User: What surface does this minibinder cover on its target, a DinB family protein from Flavobacteriaceae?

Target sequence: MENLFNITSKLHDIYHRVLTETPEEQLFVIPNSHKNNLFWNIAHALVTEQLLIYKLSKLPMRLEDSLIDRYSKGTFPEEEVSAETVKKIADALLLAPDWIKGDYEKGIFKEFNSYTTSAKVTLNCVEDAIAFNHFHLGLHYGTILGIKKIISTGG

Starting binder: SRLAEVRRLYEQFELASVEFLLGDDDDEDPEGAAAAIVFAGIVAEMSSDEDDAAEARRVRAEVRGSGANVRVLPQAFVRLRDAFRREIARLERQ

Predicted complex (target, then binder):
Amino acid sequence: MENLFNITSKLHDIYHRVLTETPEEQLFVIPNSHKNNLFWNIAHALVTEQLLIYKLSKLPMRLEDSLIDRYSKGTFPEEEVSAETVKKIADALLLAPDWIKGDYEKGIFKEFNSYTTSAKVTLNCVEDAIAFNHFHLGLHYGTILGIKKIISTGG
Amino acid sequence: SRLAEVRRLYEQFELASVEFLLGDDDDEDPEGAAAAIVFAGIVAEMSSDEDDAAEARRVRAEVRGSGANVRVLPQAFVRLRDAFRREIARLERQ
């Protein structure tokens, strides 16, 4: 378990660095080949992590409903993202690995709704969801790197 | 009890909602649309508030008219979630 938590923490550090170190004008660019931007991918990955780990465990998610609803599957990037929203995502990126590890060590992950992903992997417990979340974070980080390459080439 | 029954329906709805939210990012989601239609019907029949029942009927009509377009579905699930939560809150106050 310790390595699973450490990998989550390191991926969040990478995401947080992208969010805080990328020039603001680049965060919200939607490339012609894409339907979303860097910020949406960061927020979406964080929202999906909450669904995988907390919602499937029949627990309240630690992000507020407005963030879940805004960055869930099927949403568009909004035309303007407030500094408050950016700060909420940045803060949650740093805190969420500790939420997950702390909640796990306290034993609050007791129930789990088994779920078969589109990759045909069945998640039967929170440990499975934590591991699958590493794949999902990697997938969206790949998208983030792709968008960054397009912006740097176009610019 | 009525509260227990509505809570059971809400739990089933939440599972269907999470299956939609975690599914593939395709332009159409016929399974998500079918789930939204079923739960819109449930909310329309069970809601004690006519505004919530009417809203659920509008959700059902909009999802049916969309041809399973994935873009309609996040808002449909949010509207149904909020109606479930309002009904539970009303029953808890009784």

Advisor: It covers a hydrophobic patch formed by the target's helical L51, L52 and L56 and by Y115 on a strand. Nearby lie the target's acidic D65 and D69, a loop running from S72 to F76, and the lysines K35, K55 and K73. The 94-residue binder meets this surface with helix 1, the acidic loop after it, and helix 4. All structures and binding outcomes here are predictions from modeled complexes, and none is measured.

User: With the starting binder as the parent sequence, will the target be bound less tightly after R81→K/R85→P?

Advisor: Yes, far less tightly in the prediction. In the parent sequence, these helix 4 arginines form salt bridges, R81 with target D69 and R85 with target D65. The variant has no reliable placement on the target, so its contacts are unknown. Lysine keeps the positive charge, while proline removes it and tends to break a helix. That makes proline the likelier culprit, though this step cannot separate them. Neither substitution is kept.

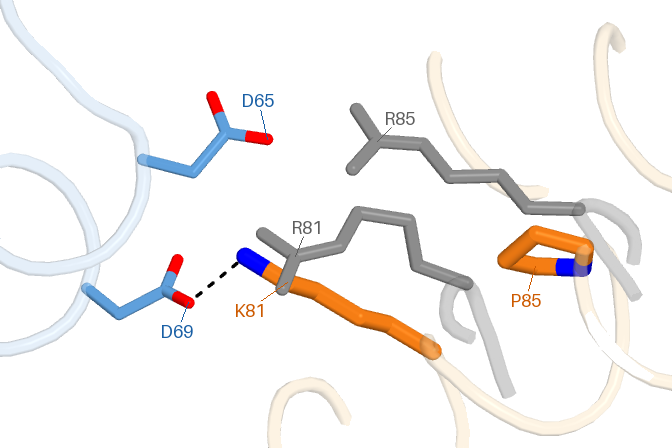
R81→K/R85→P beside target D65 and D69, with old side chains in gray, new ones in orange and target residues in blue. In every panel, a dashed line is a polar contact in that particular model; the text follows the consensus of the predictions, so the two can differ.

User: If G23→Q goes into the binder, is the complex more or less stable?

Advisor: Far less stable, as modeled. Binder G23 sits in the loop just past helix 1 and only grazes target K73 and Y115, and with glutamine no dependable bound arrangement emerges. Glycine allows backbone angles that other residues find costly, so it may let the chain turn out of the helix. The glycine stays.

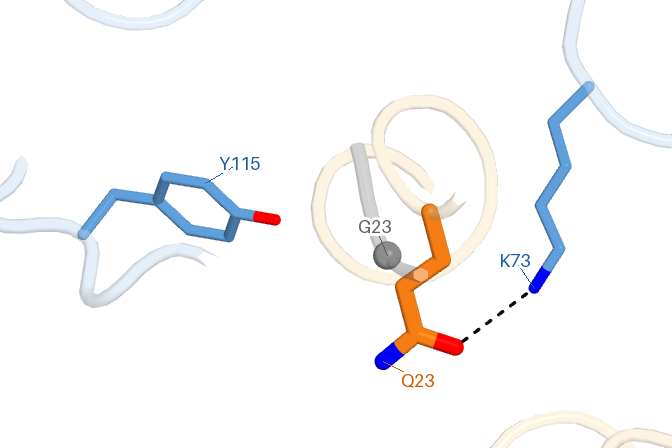
G23→Q with target K73 and Y115.

User: Does the E19→L variant still hold onto the target as well as before?

Advisor: No, it is predicted to hold on less well. At this helix 1 position, glutamate and leucine both rest against target Y115, and elsewhere binder P74 gains a contact with target T75. These contacts do not explain the decline, and E19 is retained.

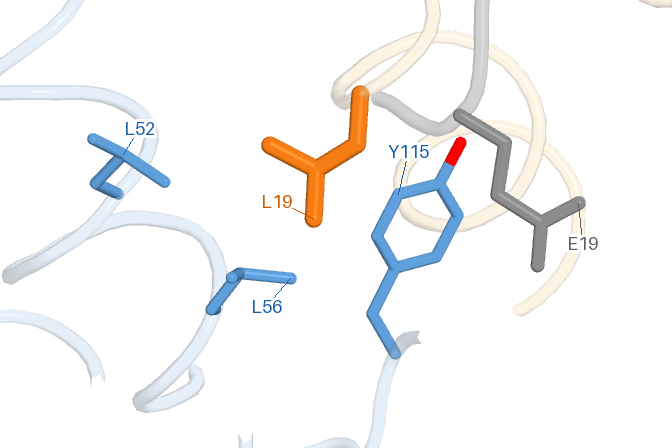
E19→L with target L52, L56 and Y115.

User: Will the target be bound less tightly after L21→Q?

Advisor: No, the prediction is tighter binding. Binder L21, on helix 1, lies against target L51. Glutamine preserves that contact and adds a hydrogen bond to target S72. The position sits where the hydrophobic patch meets a polar loop, which probably suits a side chain with a nonpolar stem and an amide tip. L21→Q joins the parent sequence.

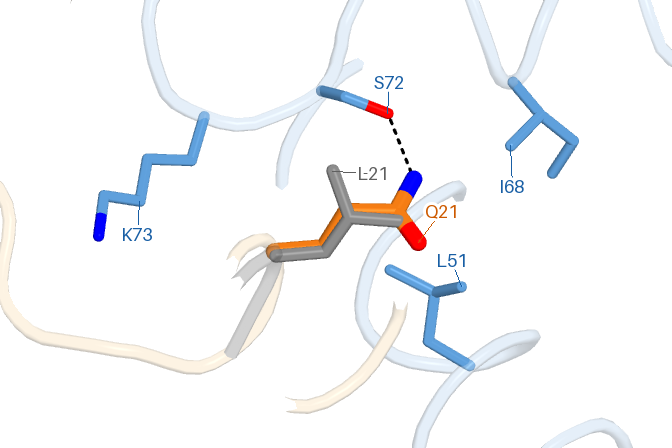
L21→Q among target L51, I68, S72 and K73.

User: If F20→W/D24→Y goes in, is the complex more or less stable?

Advisor: The computed complex is much less stable. On helix 1, tryptophan does what F20 does, leaning on target K73 and making a backbone hydrogen bond with it. In the loop, binder D24 has a backbone hydrogen bond with target K73 and a hydrogen bond to target S118, whereas tyrosine merely brushes K73. Losing those bonds is a plausible cause, but the bulkier tryptophan may also contribute. Both substitutions are dropped.

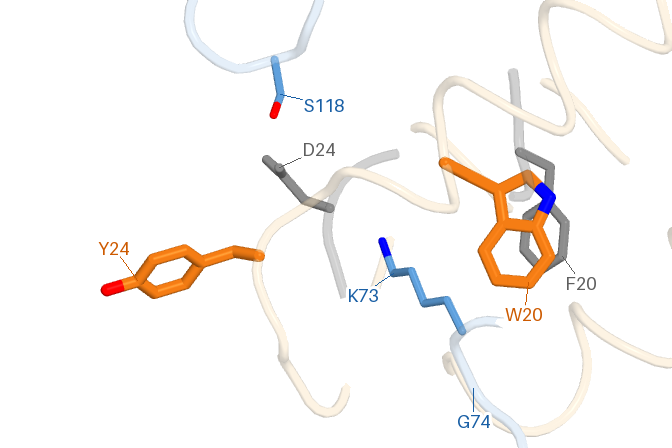
F20→W/D24→Y with target K73, G74 and S118.

User: Does the D29→Q/R81→D variant hold on as well as the parent sequence?

Advisor: No, its predicted hold is far weaker. Binder D29, in the loop, pairs with target K73, and binder R81 with target D69. The variant cannot be positioned with confidence. Glutamine removes the loop residue's charge, and aspartate would set a negative charge opposite the target's acidic helix. Either could be responsible, and the parent sequence is unchanged.

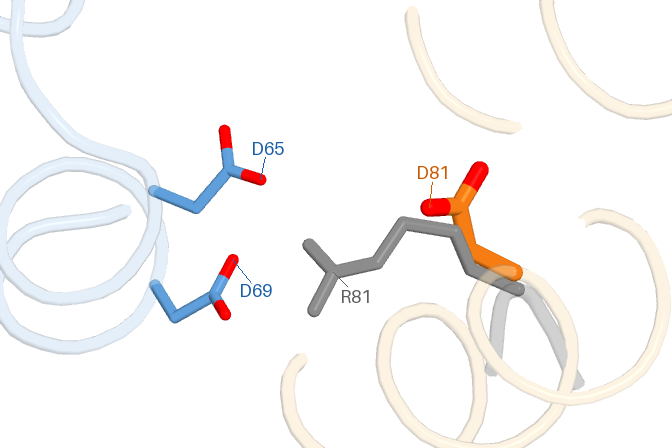
R81→D with target D65 and D69.

User: Will the target be bound less tightly after V18→M/D24→G?

Advisor: Yes, less tightly by prediction. Binder V18, on helix 1, nestles against target L51, K55 and L56. Methionine keeps K55 and L56 but trades L51 for target N113, which binder L15 stops touching. Glycine at binder position 24 retains the backbone hydrogen bond with target K73 but loses the bond to target S118. Shifted packing or a looser loop could account for the result, and neither substitution is carried forward.

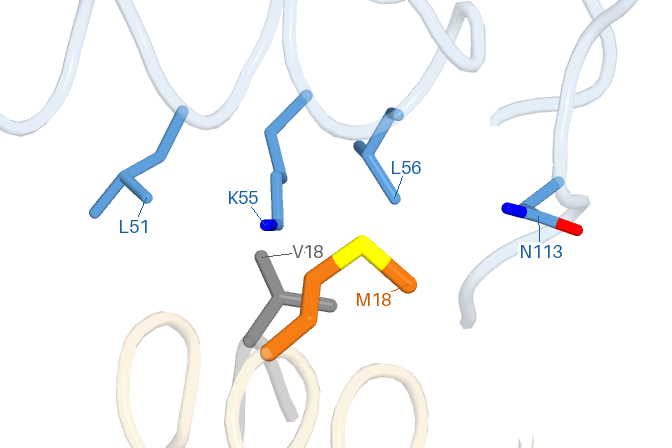
V18→M with target L51, K55, L56 and N113.

User: With R85→Y in the binder, is the complex more or less stable?

Advisor: Less stable, according to the model. The arginine's salt bridge with target D65 gives way to a glancing contact from tyrosine, and binder V18 also loses touch with target L51. Since this substitution comes alone, it suggests that a positive charge facing D65 is useful. R85 remains.

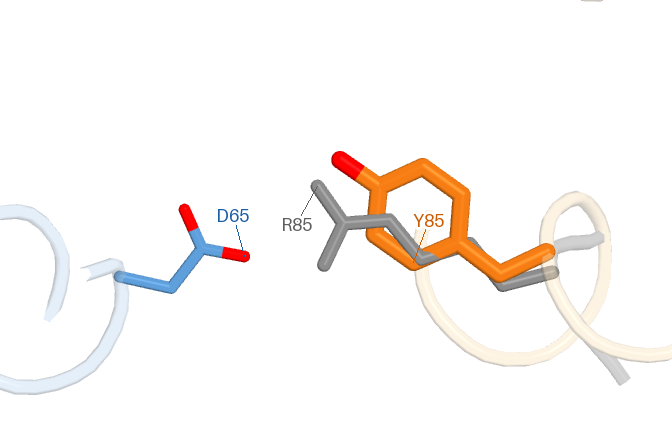
R85→Y beside target D65.

User: Does the Q21→Y/V70→S variant still hold on as well?

Advisor: No, it is expected to hold on far less well. In the parent sequence, Q21 touches target L51 and hydrogen bonds to target S72, while V70 on helix 4 just skims target K73 and G74. The variant's modeled placement is too uncertain to give contacts. A rigid aromatic ring may fit poorly where glutamine sits, although serine's share is unknown. Both are set aside.

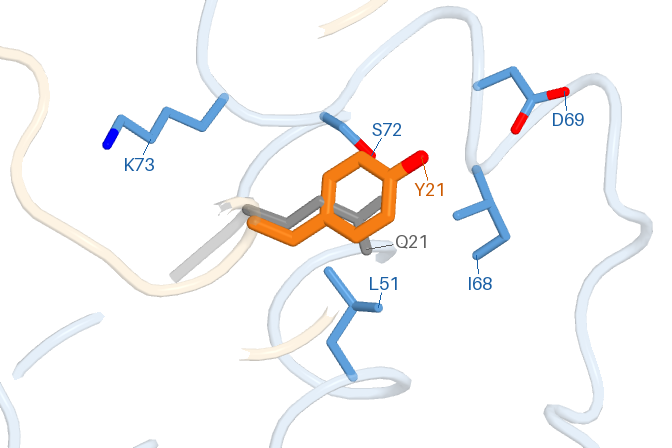
Q21→Y among target L51, I68, D69, S72 and K73.

User: Will the target be bound less tightly after L15→H/V78→Y?

Advisor: Yes, predicted binding is much weaker. Binder L15 on helix 1 rests on target N113, and binder V78 on helix 4 rests on target D69. No trustworthy complex emerges for the variant. Tyrosine might crowd the target helix where valine fits compactly, but the histidine cannot be cleared of blame. The parent sequence stands.

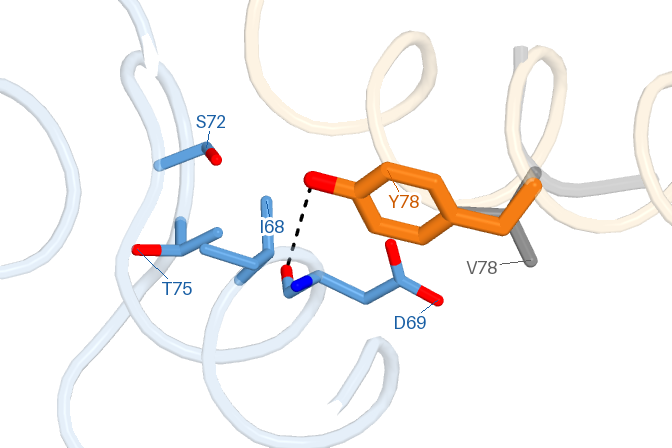
V78→Y with target I68, D69, S72 and T75.

User: If R93→Q goes in, is the complex more or less stable?

Advisor: About equally stable in the prediction. This position lies at the far end of the binder's helix 4, where neither arginine nor glutamine makes lasting contact with the target, which probably explains the indifference. The parent sequence keeps R93.

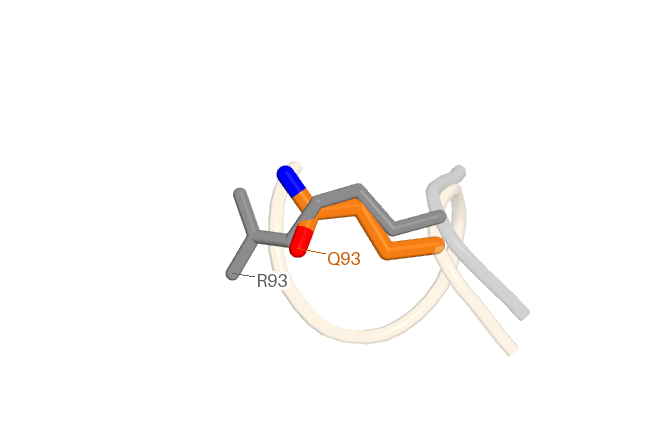
R93→Q, with no target residue near enough to be drawn.

User: Does the D29→W variant hold onto the target as well as before?

Advisor: No, its modeled hold is far weaker. The salt bridge from binder D29 to target K73 disappears, and tryptophan finds no steady partner. Other contacts go too: binder V18 with target L51, the hydrogen bond from binder Q21 to target S72, and the salt bridge from binder D27 to target K35. Binder G23 gains a backbone hydrogen bond with K73, apparently too little to compensate. D29 seems to help position both the loop and helix 1, and it stays.

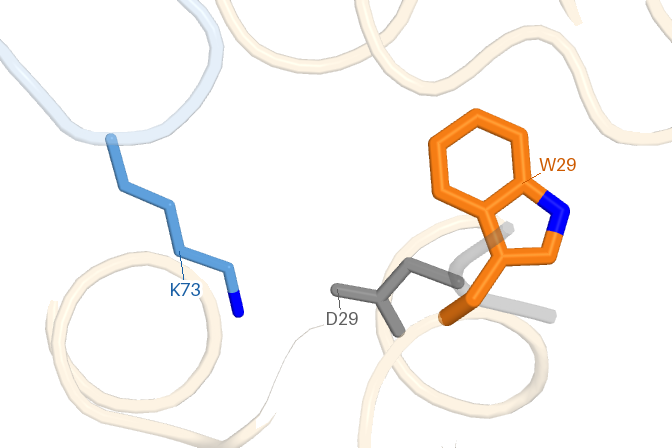
D29→W beside target K73.

User: Will the target be bound less tightly after V18→L/P74→A?

Advisor: No, more tightly, as computed. Leucine touches the same target residues as valine, L51, K55 and L56, and may fill that space more fully, without leaving L51 as methionine does. On helix 4, binder P74 contacts target G74 and T75. Alanine keeps only G74, and binder V70 now settles against that glycine as well. Replacing proline may let the helix sit more comfortably, but neither substitution can be credited alone. Both join Q21 in the parent sequence.

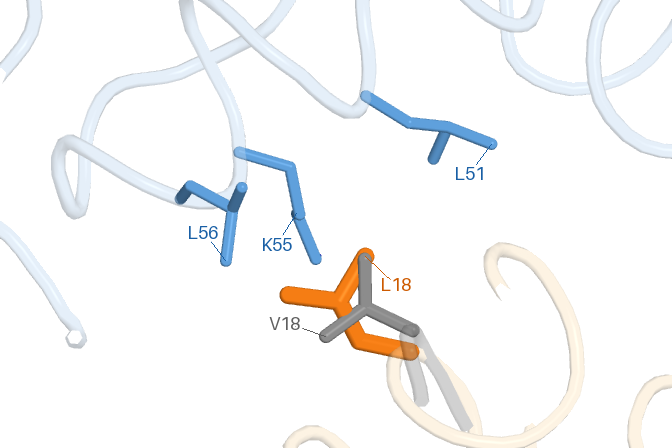
V18→L with target L51, K55 and L56.

User: If D27→E goes into the binder, is the complex more or less stable?

Advisor: Its predicted stability is about the same. Either acid at this loop position forms a salt bridge with target K35, so the flexible partners seem to absorb the extra length. D27 is retained.

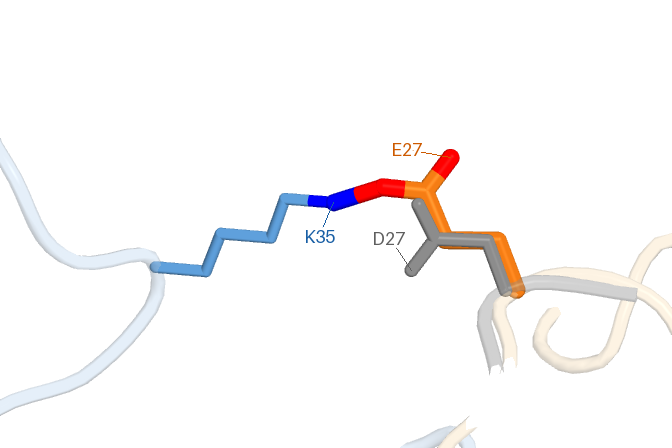
D27→E beside target K35.

User: Does the L15→Y/R85→A variant still hold on as well?

Advisor: No, it holds on less well in the model. Tyrosine keeps leucine's contact with target N113 and adds a hydrogen bond to the backbone of target S114. Alanine, however, gives up the salt bridge to target D65 and makes no steady contact. That loss may outweigh the new bond, in line with R85→Y, though the separate effect of L15→Y is unknown. Neither is adopted.

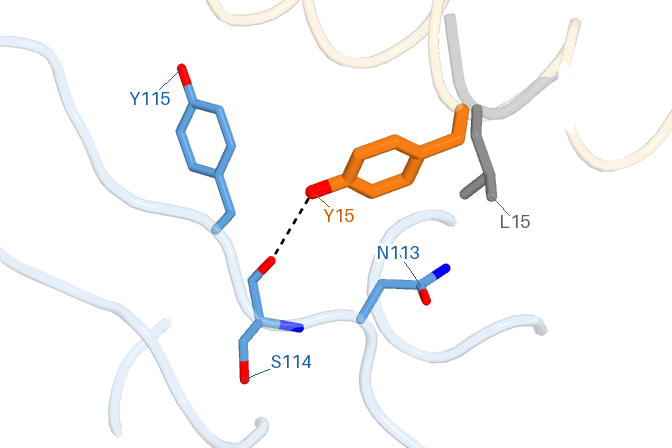
L15→Y with target N113, S114 and Y115.

User: Will the target be bound less tightly after S17→R?

Advisor: No, it is predicted to be bound more tightly. Binder S17, on helix 1, has no consistent contact with the target. Arginine reaches across to form a salt bridge with target D69, which also pairs with binder R81. The gain likely comes from a long, positive side chain letting both helices engage the same acid. S17→R enters the parent sequence.

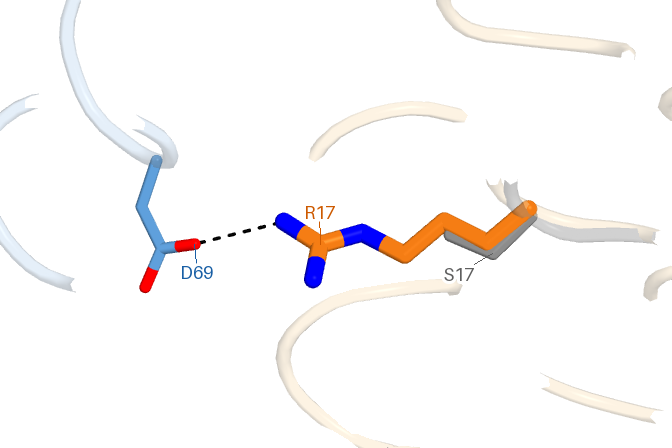
S17→R beside target D69.

User: Which design comes out best overall?

Advisor: The one carrying S17→R/V18→L/L21→Q/P74→A. Its predicted binding is far better than that of the starting binder, and its interface is modeled with confidence.

Its sequence: SRLAEVRRLYEQFELARLEFQLGDDDDEDPEGAAAAIVFAGIVAEMSSDEDDAAEARRVRAEVRGSGANVRVLAQAFVRLRDAFRREIARLERQ

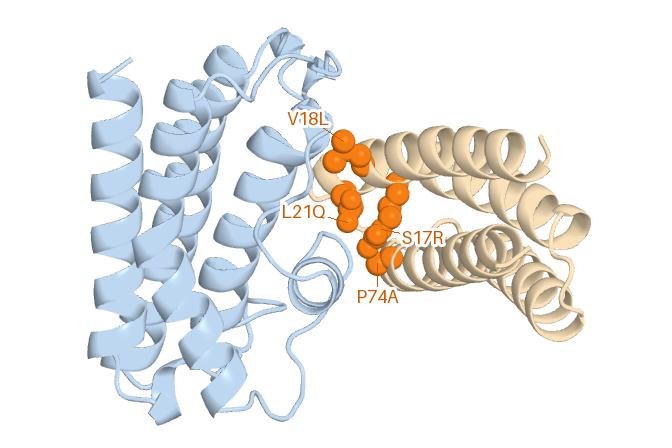
The whole final complex, with the target in pale blue, the binder in pale orange and the side chains that differ from the start as orange spheres.

User: What does this target want from a binder?

Advisor: The predictions favor a helix that lays aliphatic side chains on the hydrophobic patch. Binder L18 meets target L51, K55 and L56, while binder L22, never varied here, spans the target's leucines and Y115. At the patch's edge they favor glutamine at binder position 21, which can both pack and hydrogen bond to target S72. Compact V70, A74 and V78 line helix 4 in the best design, though each is varied only alongside another substitution.

Around that core, the predictions favor complementary charge. Arginines at binder positions 17 and 81 face target D69, and another at 85 faces target D65. Acids at binder positions 14, 27 and 29 meet target K55, K35 and K73 respectively, with aspartate or glutamate serving about equally at 27. The binder's loop fares best with G23, D24 and D29 intact.

They disfavor giving up the salt bridges at binder positions 29 and 85, putting glutamine in place of the loop glycine, and swapping binder E19 for leucine. Paired substitutions also cast suspicion on proline at 85, an acid at 81, and tyrosine at 21, 24 or 78 of the binder.